Side-chain requirements of a nanobody directed at 5-formyltetrahydrofolate cyclo-ligase

The target is 5-formyltetrahydrofolate cyclo-ligase from Bacteroidota, an enzyme of folate metabolism. The site is a largely helical surface, bordered by loops and strands, where acidic residues lie beside exposed hydrophobic ones.

Target sequence: MLKSEARKLYRQKRAAITPREQRIWDDLLLIQFQQLSLPPVRSVFSYAAIENRKEISPDAIIGYLEFSNPGLKIAYPVYDHSIAAMKAVWVNDATFFVVNPQGISEPENGIPAAPGELDIILVPLLCFDKAGYRVGYGKGVYDKFLKNVRPDALKIGLSYFEAVANIEDTNEFDVSLNYCITPHRIYEF

Starting nanobody sequence: DVQLVESGGGSVQAGGSLRLSCAASGKTISNYVMGWFRQAPGKEREGVAAGDGVSGYTYYADSVKGRFTVSLDNAENTVYLQMNSLKPEDTALYYCAAGLSRLSRDYRGGSRWYWGQGTQVTVSS

Structure prediction before any mutation:
């Protein structure tokens, strides 16, 4: 399956998800994530899910990680137009989120987080394959960012749908996941 | 501004039960994750059990699954920890903690846990 074909198909499949299905699958995703054996985690890079696109909200999973790892530091993406790249910023109880011109919620103020400080990266996707490659929204922003994280940082995807067999047009700049969690199973790559 | 008062700690023989209570004031627990954490001497604080007031999700450490139950009582603004089949390894100072649920529309990032003073649980063999 080509990336372009996968984007078209999985946008359509995502749009067809009912609110009831999404609620059930969100519960099952949390249950599956709790089965994952993780080392002690000091930090996580999350994302702000776009509700009307039926994106998977990572918020319940972050709540679990906070419970499991007291003192967990949490970072969120901010797009920096001056360098045409995504960066990570630490957030806290004083941080306000504002919607950017692209409709994405970003922290208004935050202390820069070096990619090397991140232990877990939650990576948004439309679909993924059995080799751990993903199809996103087509900008390559996450692949560029992931080149700078620690080699041992865990890149974890969340998906309502099971893996496709193969994404045919992957290249050397695509970064694979370590895990992907679906409502029904944990994929390890 | 959330104040937490634990009660119900004490000494018990192995195999016994205790019920911890944590009364919250200042905010209603319906927007909070209400959790129990413990710290044994010389060890790091660890999560024991928690309940999310927004979603109803519960979380448990593997070491307590099947023995401990967390419950939230919104009417009493109180969280409970029922501890059954207690073992000497459960001996610790138990803390009630509250954090604004990340499922709340008011959530802002970071770890923002309010902590009680703790209640001692001692399990003798």
């Amino acid at each position: 399956m080509l990336k372009s074909e996968a984007r078209k198909l999985y946008r359509q499949k995502r749009a067809a998800i009912t609110p009831r299905e999404q609620r059930i699958w969100d519960d099952l995703l949390l249950i599956q994530f709790q089965q994952l054996s993780l080392p002690p985690v000091r930090s996580v890079f999350s994302y702000a899910a776009i509700e009307n696109r039926k994106e998977i909200s990572p918020d319940a999973i972050i709540g679990y990680l906070e419970f499991s790892n007291p003192g967990l530091k949490i970072a969120y993406p901010v797009y920096d137009h001056s360098i045409a790249a995504m960066k990570a910023v630490w957030v806290n109880d004083a941080t306000f989120f504002v919607v950017n011109p692209q409709g994405i919620s970003e922290p208004e103020n935050g202390i820069p987080a070096a990619p090397g400080e991140l232990d877990i990266i939650l990576v948004p996707l439309l679909c993924f394959d059995k080799a751990g490659y993903r199809v996103g929204y087509g900008k390559g922003v996450y692949d560029k960012f992931l080149k700078n994280v620690r080699p041992d940082a865990l890149k974890i995807g969340l998906s309502y749908f099971e893996a496709v067999a193969n994404i045919e047009d992957t290249n050397e700049f695509d970064v694979s996941l370590n895990y992907c969690i679906t409502p029904h199973r944990i994929y390890e790559f | 501004d959330v104040q937490l008062v634990e009660s119900g700690g004490g000494s018990v023989q192995a195999g016994g039960s205790l019920r911890l209570s944590c009364a919250a004031s200042g905010k209603t627990i319906s927007n909070y994750v209400m959790g129990w954490f413990r710290q044994a001497p010389g060890k790091e604080r660890e999560g024991v059990a928690a309940g999310d007031g927004v979603s109803g999700y519960t979380y448990y450490a593997d070491s307590v699954k099947g023995r401990f139950t967390v419950s939230l009582d919104n009417a009493e603004n109180t969280v409970y920890l029922q501890m059954n089949s207690l073992k000497p390894e459960d001996t610790a100072l138990y803390y009630c903690a509250a954090g604004l649920s990340r499922l709340s529309r008011d959530y802002r990032g970071g770890s923002r846990w309010y902590w009680g003073q703790g209640t001692q649980v001692t399990v003798s063999s």

Residues are numbered sequentially along each chain, without antibody conventions. Every structure and effect reported here is computed by a predictive model, not measured.

In the starting binder's CDR2, Ala50 rests on target Phe67, while Tyr57 and Tyr59 lie against the helices bearing target Leu30 and Gly63. In CDR3, Arg102 forms a salt bridge with target Glu66 and Arg112 meets target Asp93. Framework Phe37 touches target Pro70. Each design is built from, and compared with, the best so far, called the reference.

(1) The first design mutates binder tyrosine 57 to arginine. The tyrosine hydrogen-bonds to target Asp27 and lies against Leu30 and Ala60. Against the starting reference, predicted binding is far worse. The variant has no reliable placement on the target, which suggests that a positive charge near Asp27 cannot replace the aromatic ring's packing.

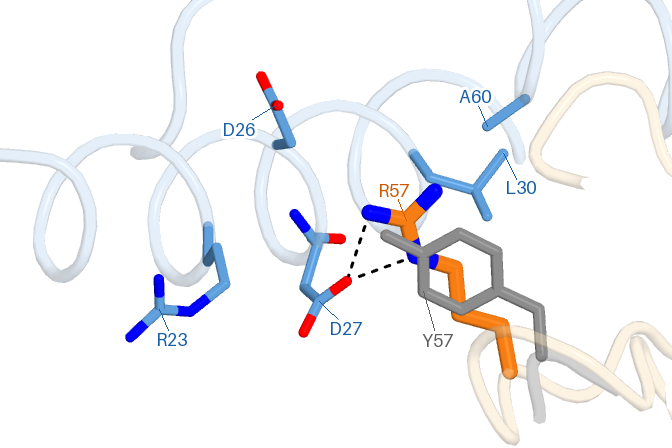
Tyrosine 57 to arginine, with the old side chain gray, the new one orange and target Arg23, Asp26, Asp27, Leu30 and Ala60 blue. Dashes in these pictures mark polar contacts in a single prediction; a bond that most other predictions lack is treated as absent in the text.

(2) Mutating binder arginine 112 to phenylalanine replaces the side chain that meets target Asp93. The effect on predicted binding is a large reduction, and no dependable complex emerges. Plausibly, a hydrocarbon ring is a poor partner for an acidic loop that suits arginine.

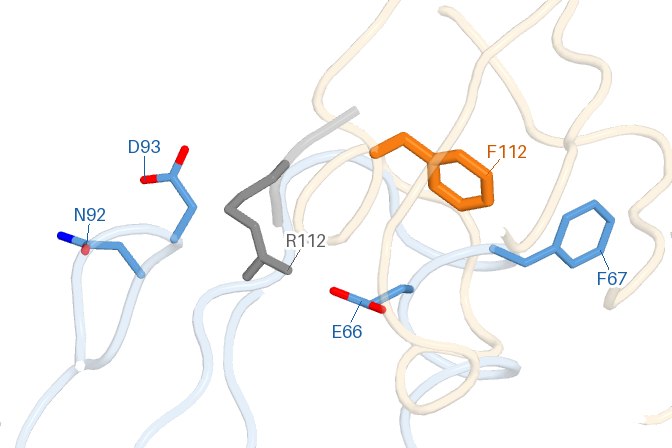
Arginine 112 to phenylalanine, with target Glu66, Phe67, Asn92 and Asp93.

(3) Glycine 109 to lysine adds a side chain where CDR3 only grazes target Asn92, Asp93 and Phe97. The expected affinity is about conserved, and the starting design remains the reference. The lysine lies along target Tyr76 and Phe97, but the cost of ordering a flexible chain may offset this packing.

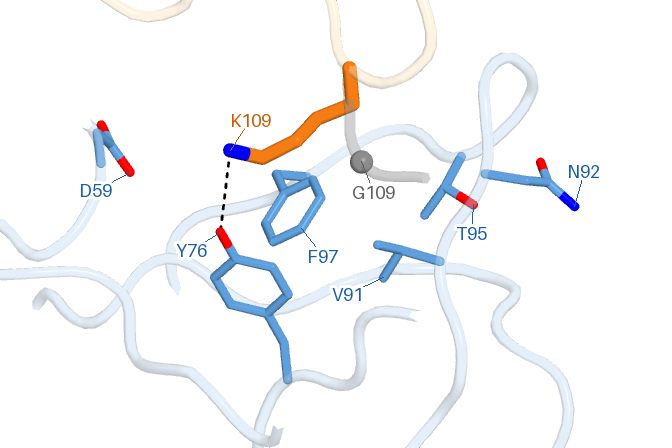
Glycine 109 to lysine, with target residues including Tyr76, Asn92 and Phe97.

(4) This design combines threonine 58 to valine in CDR2 with serine 111 to threonine in CDR3. The original residues brush target Gln34 and Glu66, respectively. The pair seems to help in the model, and the design becomes the reference. Val58 has no lasting target contact and Thr111 only skims target Asp93, but the binder shifts. Its Glu44 meets target Pro70 and hydrogen-bonds to the backbone of target Gly71, and its Gly47 forms a backbone hydrogen bond with target Phe67. Meanwhile, binder Phe37 and Tyr57 leave target Pro70 and Asp27, respectively. The benefit appears indirect and cannot be assigned to either mutation.

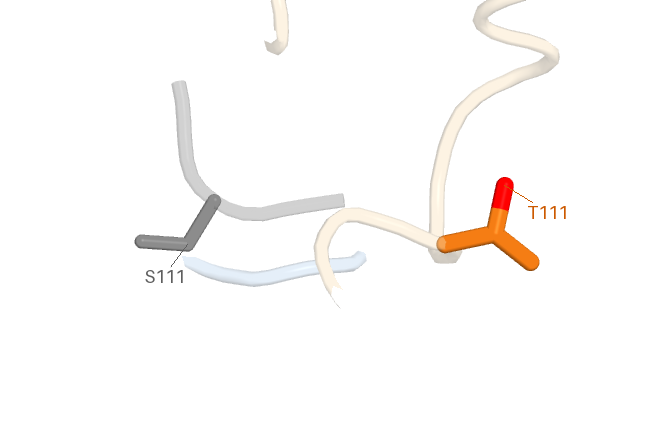
Serine 111 to threonine, with no target residue near enough to draw.

(5) Serine 101 to lysine is paired with arginine 112 to asparagine. In the reference, binder Ser101 has no persistent target contact, and Arg112 lightly touches target Asp93. Predicted binding is far worse, with no credible docked arrangement. Losing Arg112 may again be costly, although the lysine could also be responsible.

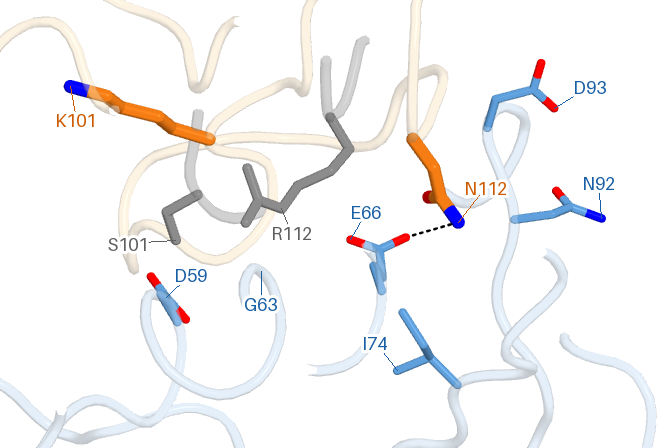
Serine 101 to lysine and arginine 112 to asparagine, with target residues including Asp59, Glu66 and Asp93.

(6) Tyrosine 57 to valine accompanies glycine 109 to tyrosine. Binder Tyr57 now covers target Leu30, Ile31 and Gln34, hydrogen-bonding to the last, while Gly109 has no regular partner. The computed effect on binding is a large reduction. Val57 retains only Ile31, and binder Glu44 loses its bond to target Gly71. Tyr109 reaches target Ala48, Tyr76, Phe97 and Ser105, packing that may either fail to compensate or itself strain the fit.

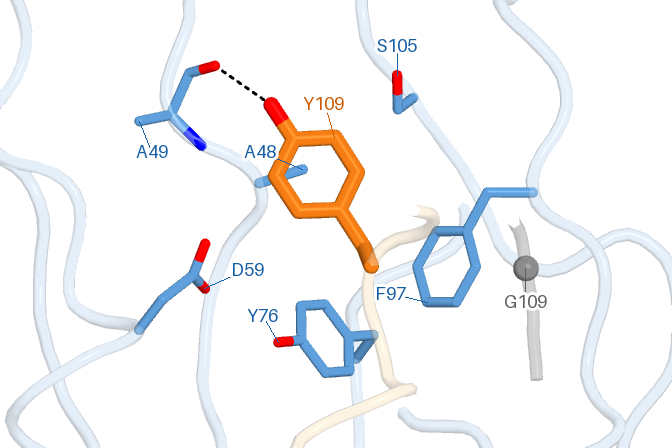
Glycine 109 to tyrosine, with target residues including Ala48, Tyr76, Phe97 and Ser105.

(7) Threonine 111 to serine reverts the binder residue that skims target Asp93, leaving Val58 in place. The modelled affinity is severely compromised, and the binder's position becomes uncertain. Thr111 therefore matters, at least alongside Val58. Its slight contact does not explain this, but its branched side chain may steady CDR3.

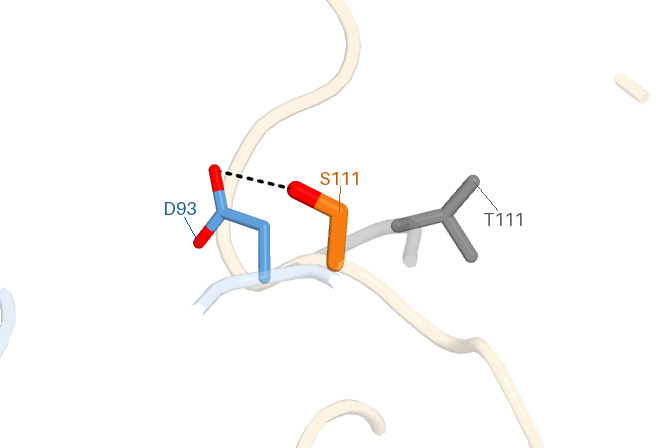
Threonine 111 to serine, with target Asp93.

(8) Tyrosine 107 to phenylalanine and glycine 109 to alanine alter CDR3 residues that have no sustained hold on the target. Together they seem to hurt predicted binding greatly, leaving no trustworthy complex. The missing hydroxyl or added methyl may disturb the loop, though the earlier tolerance of lysine argues against a strict need for glycine at 109.

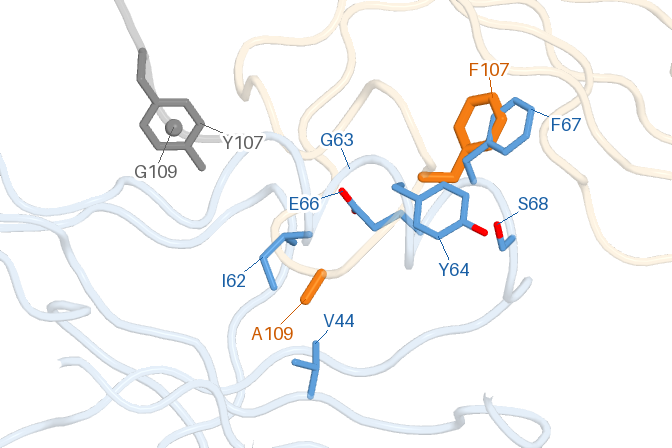
Tyrosine 107 to phenylalanine and glycine 109 to alanine, with target residues including Ile62, Glu66 and Phe67.

(9) Serine 101 to glutamate puts an acid at a binder position lacking stable target contact. Relative to the reference, the prediction is far worse, and the binder is not reliably placed. Repulsion from target Asp59 is possible, but since the design with lysine here also fares badly, the position may simply need a small residue.

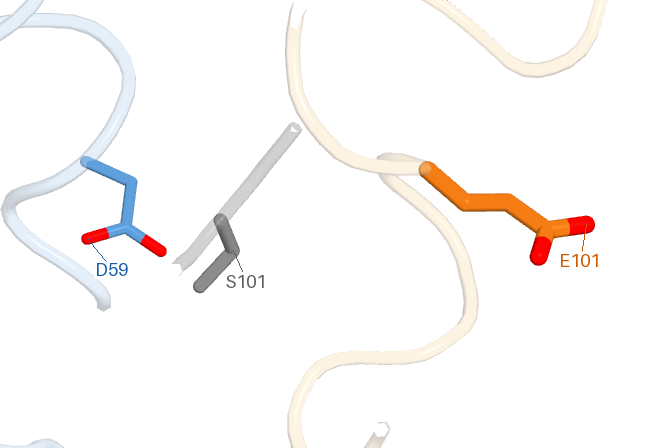
Serine 101 to glutamate, with target Asp59.

(10) Glycine 99 to lysine changes another CDR3 residue with no consistent target partner. The effect on predicted binding is an improvement, making this design the reference. Lys99 forms a salt bridge with target Glu66, and the binder shifts again. Its Phe37 regains target Pro70 and its Tyr57 bonds once more to target Asp27, while the contacts gained by binder Glu44 and Gly47 disappear. Charge pairing with the acidic helix probably anchors this orientation.

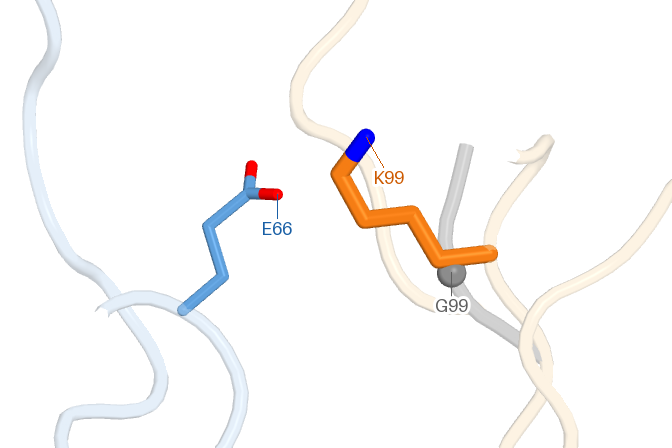
Glycine 99 to lysine, with target Glu66.

(11) Leucine 103 to tyrosine replaces a CDR3 side chain that just reaches target Asp59. The expected affinity is improved, and the mutation joins the reference. Tyr103 lies against Asp59 and hydrogen-bonds to the backbone of target Ala60, although binder Thr111 loses a backbone hydrogen bond to target Asp93. A ring tipped with a hydroxyl likely suits this partly polar surface better than leucine does.

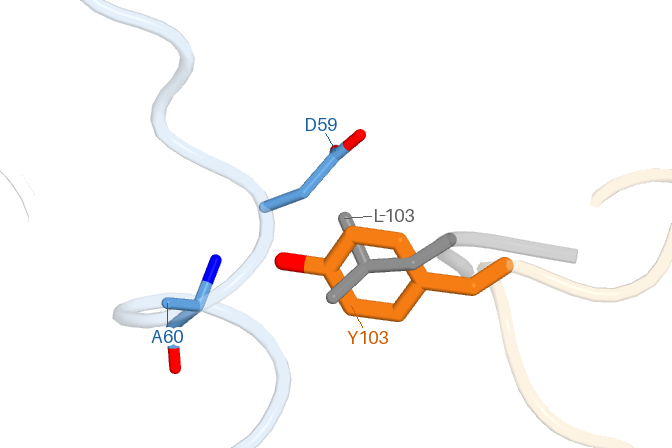
Leucine 103 to tyrosine, with target Asp59 and Ala60.

(12) Tyrosine 59 to tryptophan enlarges a binder residue that covers target Leu30, Gly63, Tyr64 and Phe67 and hydrogen-bonds to the Ala60 backbone. The change seems to hurt modelled binding and is not retained. Tryptophan keeps Gly63, Tyr64 and Phe67 but loses Leu30 and the hydrogen bond, suggesting that tyrosine's shape and hydroxyl both count.

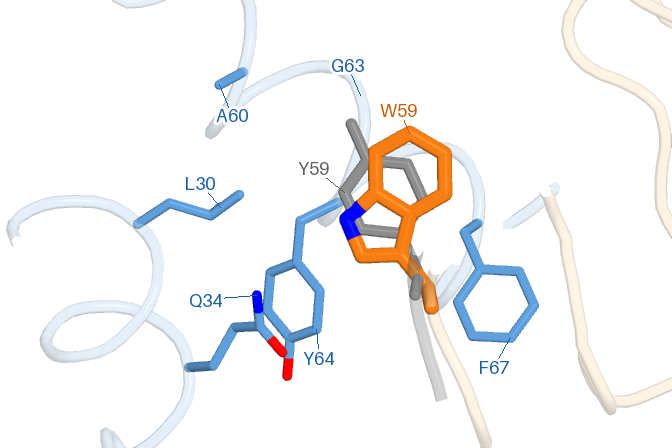
Tyrosine 59 to tryptophan, with target Leu30, Gln34, Ala60, Gly63, Tyr64 and Phe67.

(13) Valine 54 to isoleucine lengthens a CDR2 side chain without lasting target contact. Predicted binding is roughly equivalent, so the reference stands. Isoleucine also finds no partner, which probably explains the indifference.

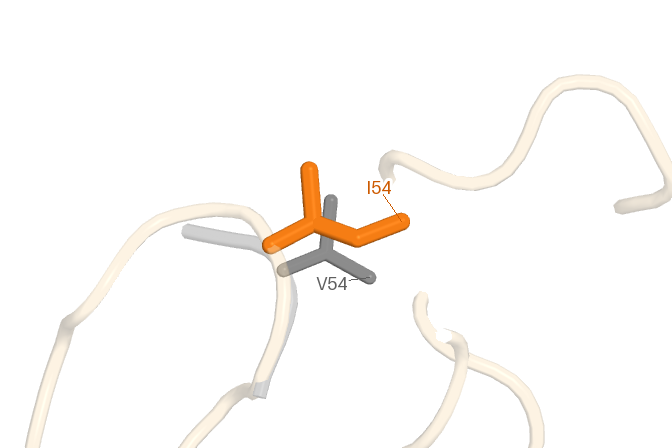
Valine 54 to isoleucine, with no target residue near enough to draw.

(14) Tyrosine 59 to valine is combined with tyrosine 103 to tryptophan. Both binder tyrosines hydrogen-bond to the backbone of target Ala60, the former also covering the patch around Phe67 and the latter touching Asp59. The computed effect is a large reduction in binding, with no well-defined complex. Losing both hydroxyls and the ring at 59 is a plausible cause, but the two contributions cannot be separated.

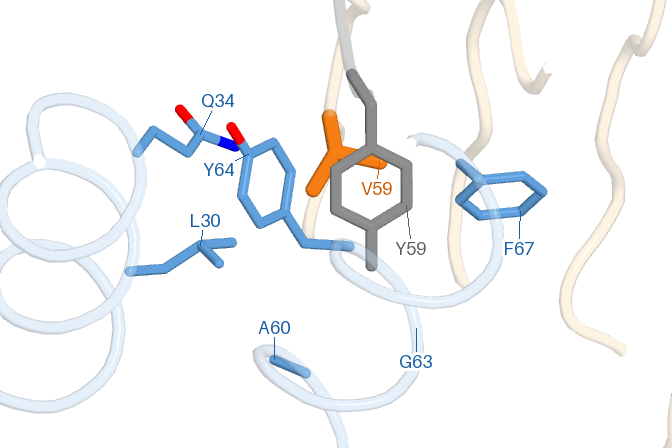
Tyrosine 59 to valine, with target Leu30, Gln34, Ala60, Gly63, Tyr64 and Phe67.

(15) Alanine 50 to aspartate comes with glycine 110 to lysine. Binder Ala50 rests on target Phe67, and binder Gly110 grazes target Glu66, Asn92 and Asp93. The predicted affinity is severely compromised, and no convincing placement remains. Burying a carboxylate against Phe67 could be responsible, as could crowding CDR3 with lysine.

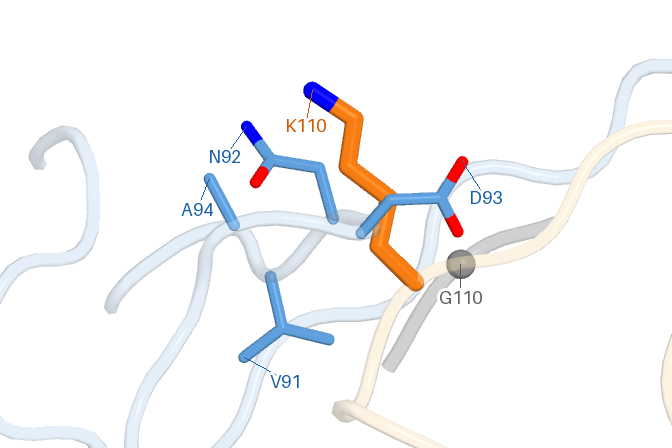
Glycine 110 to lysine, with target Val91, Asn92, Asp93 and Ala94.

The best design overall is design 11, which carries threonine 58 to valine, glycine 99 to lysine, leucine 103 to tyrosine and serine 111 to threonine. Its interface is confidently modelled, and its predicted binding is far better than that of the starting nanobody.

Final sequence: DVQLVESGGGSVQAGGSLRLSCAASGKTISNYVMGWFRQAPGKEREGVAAGDGVSGYVYYADSVKGRFTVSLDNAENTVYLQMNSLKPEDTALYYCAAKLSRYSRDYRGGTRWYWGQGTQVTVSS

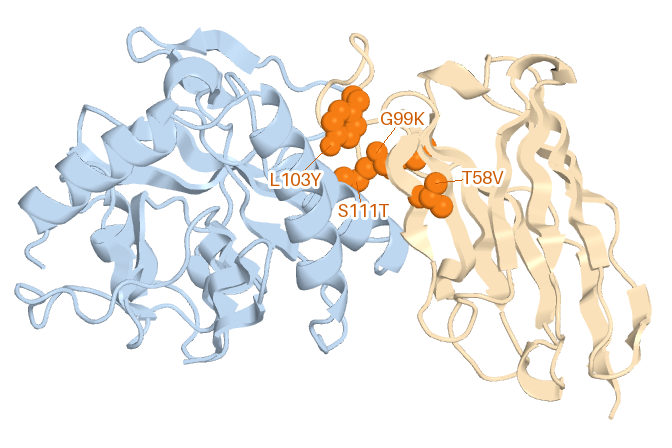
The final complex, with the target pale blue, the binder pale orange and side chains that differ from the start as orange spheres.

Against this target, the predictions favor a binder that combines tyrosine packing with well-placed positive charge. Tyrosines at 57, 59 and 103 cover the helices, the first hydrogen-bonding to target Asp27 and the others to the backbone of target Ala60. Binder Lys99 and Arg102 share target Glu66, and the arginine also engages target Asp59 and Tyr76. Target Phe67 and Pro70 take nonpolar partners, supplied between them by binder Phe37, Ala50, Trp113 and Trp115. At the edge, binder Arg108 meets target Phe96, and Thr111, preferred to serine alongside Val58, meets target Ile74.

The predictions disfavor arginine at binder position 57, tryptophan at 59, glutamate at 101 and phenylalanine in place of Arg112. Paired mutations warn, less specifically, against charge at 50 or 110 and against disturbing Tyr107. Extra contacts from position 109 bring no evident gain, whereas a salt bridge or backbone hydrogen bond to the acidic helix accompanies each single mutation that improves predicted binding.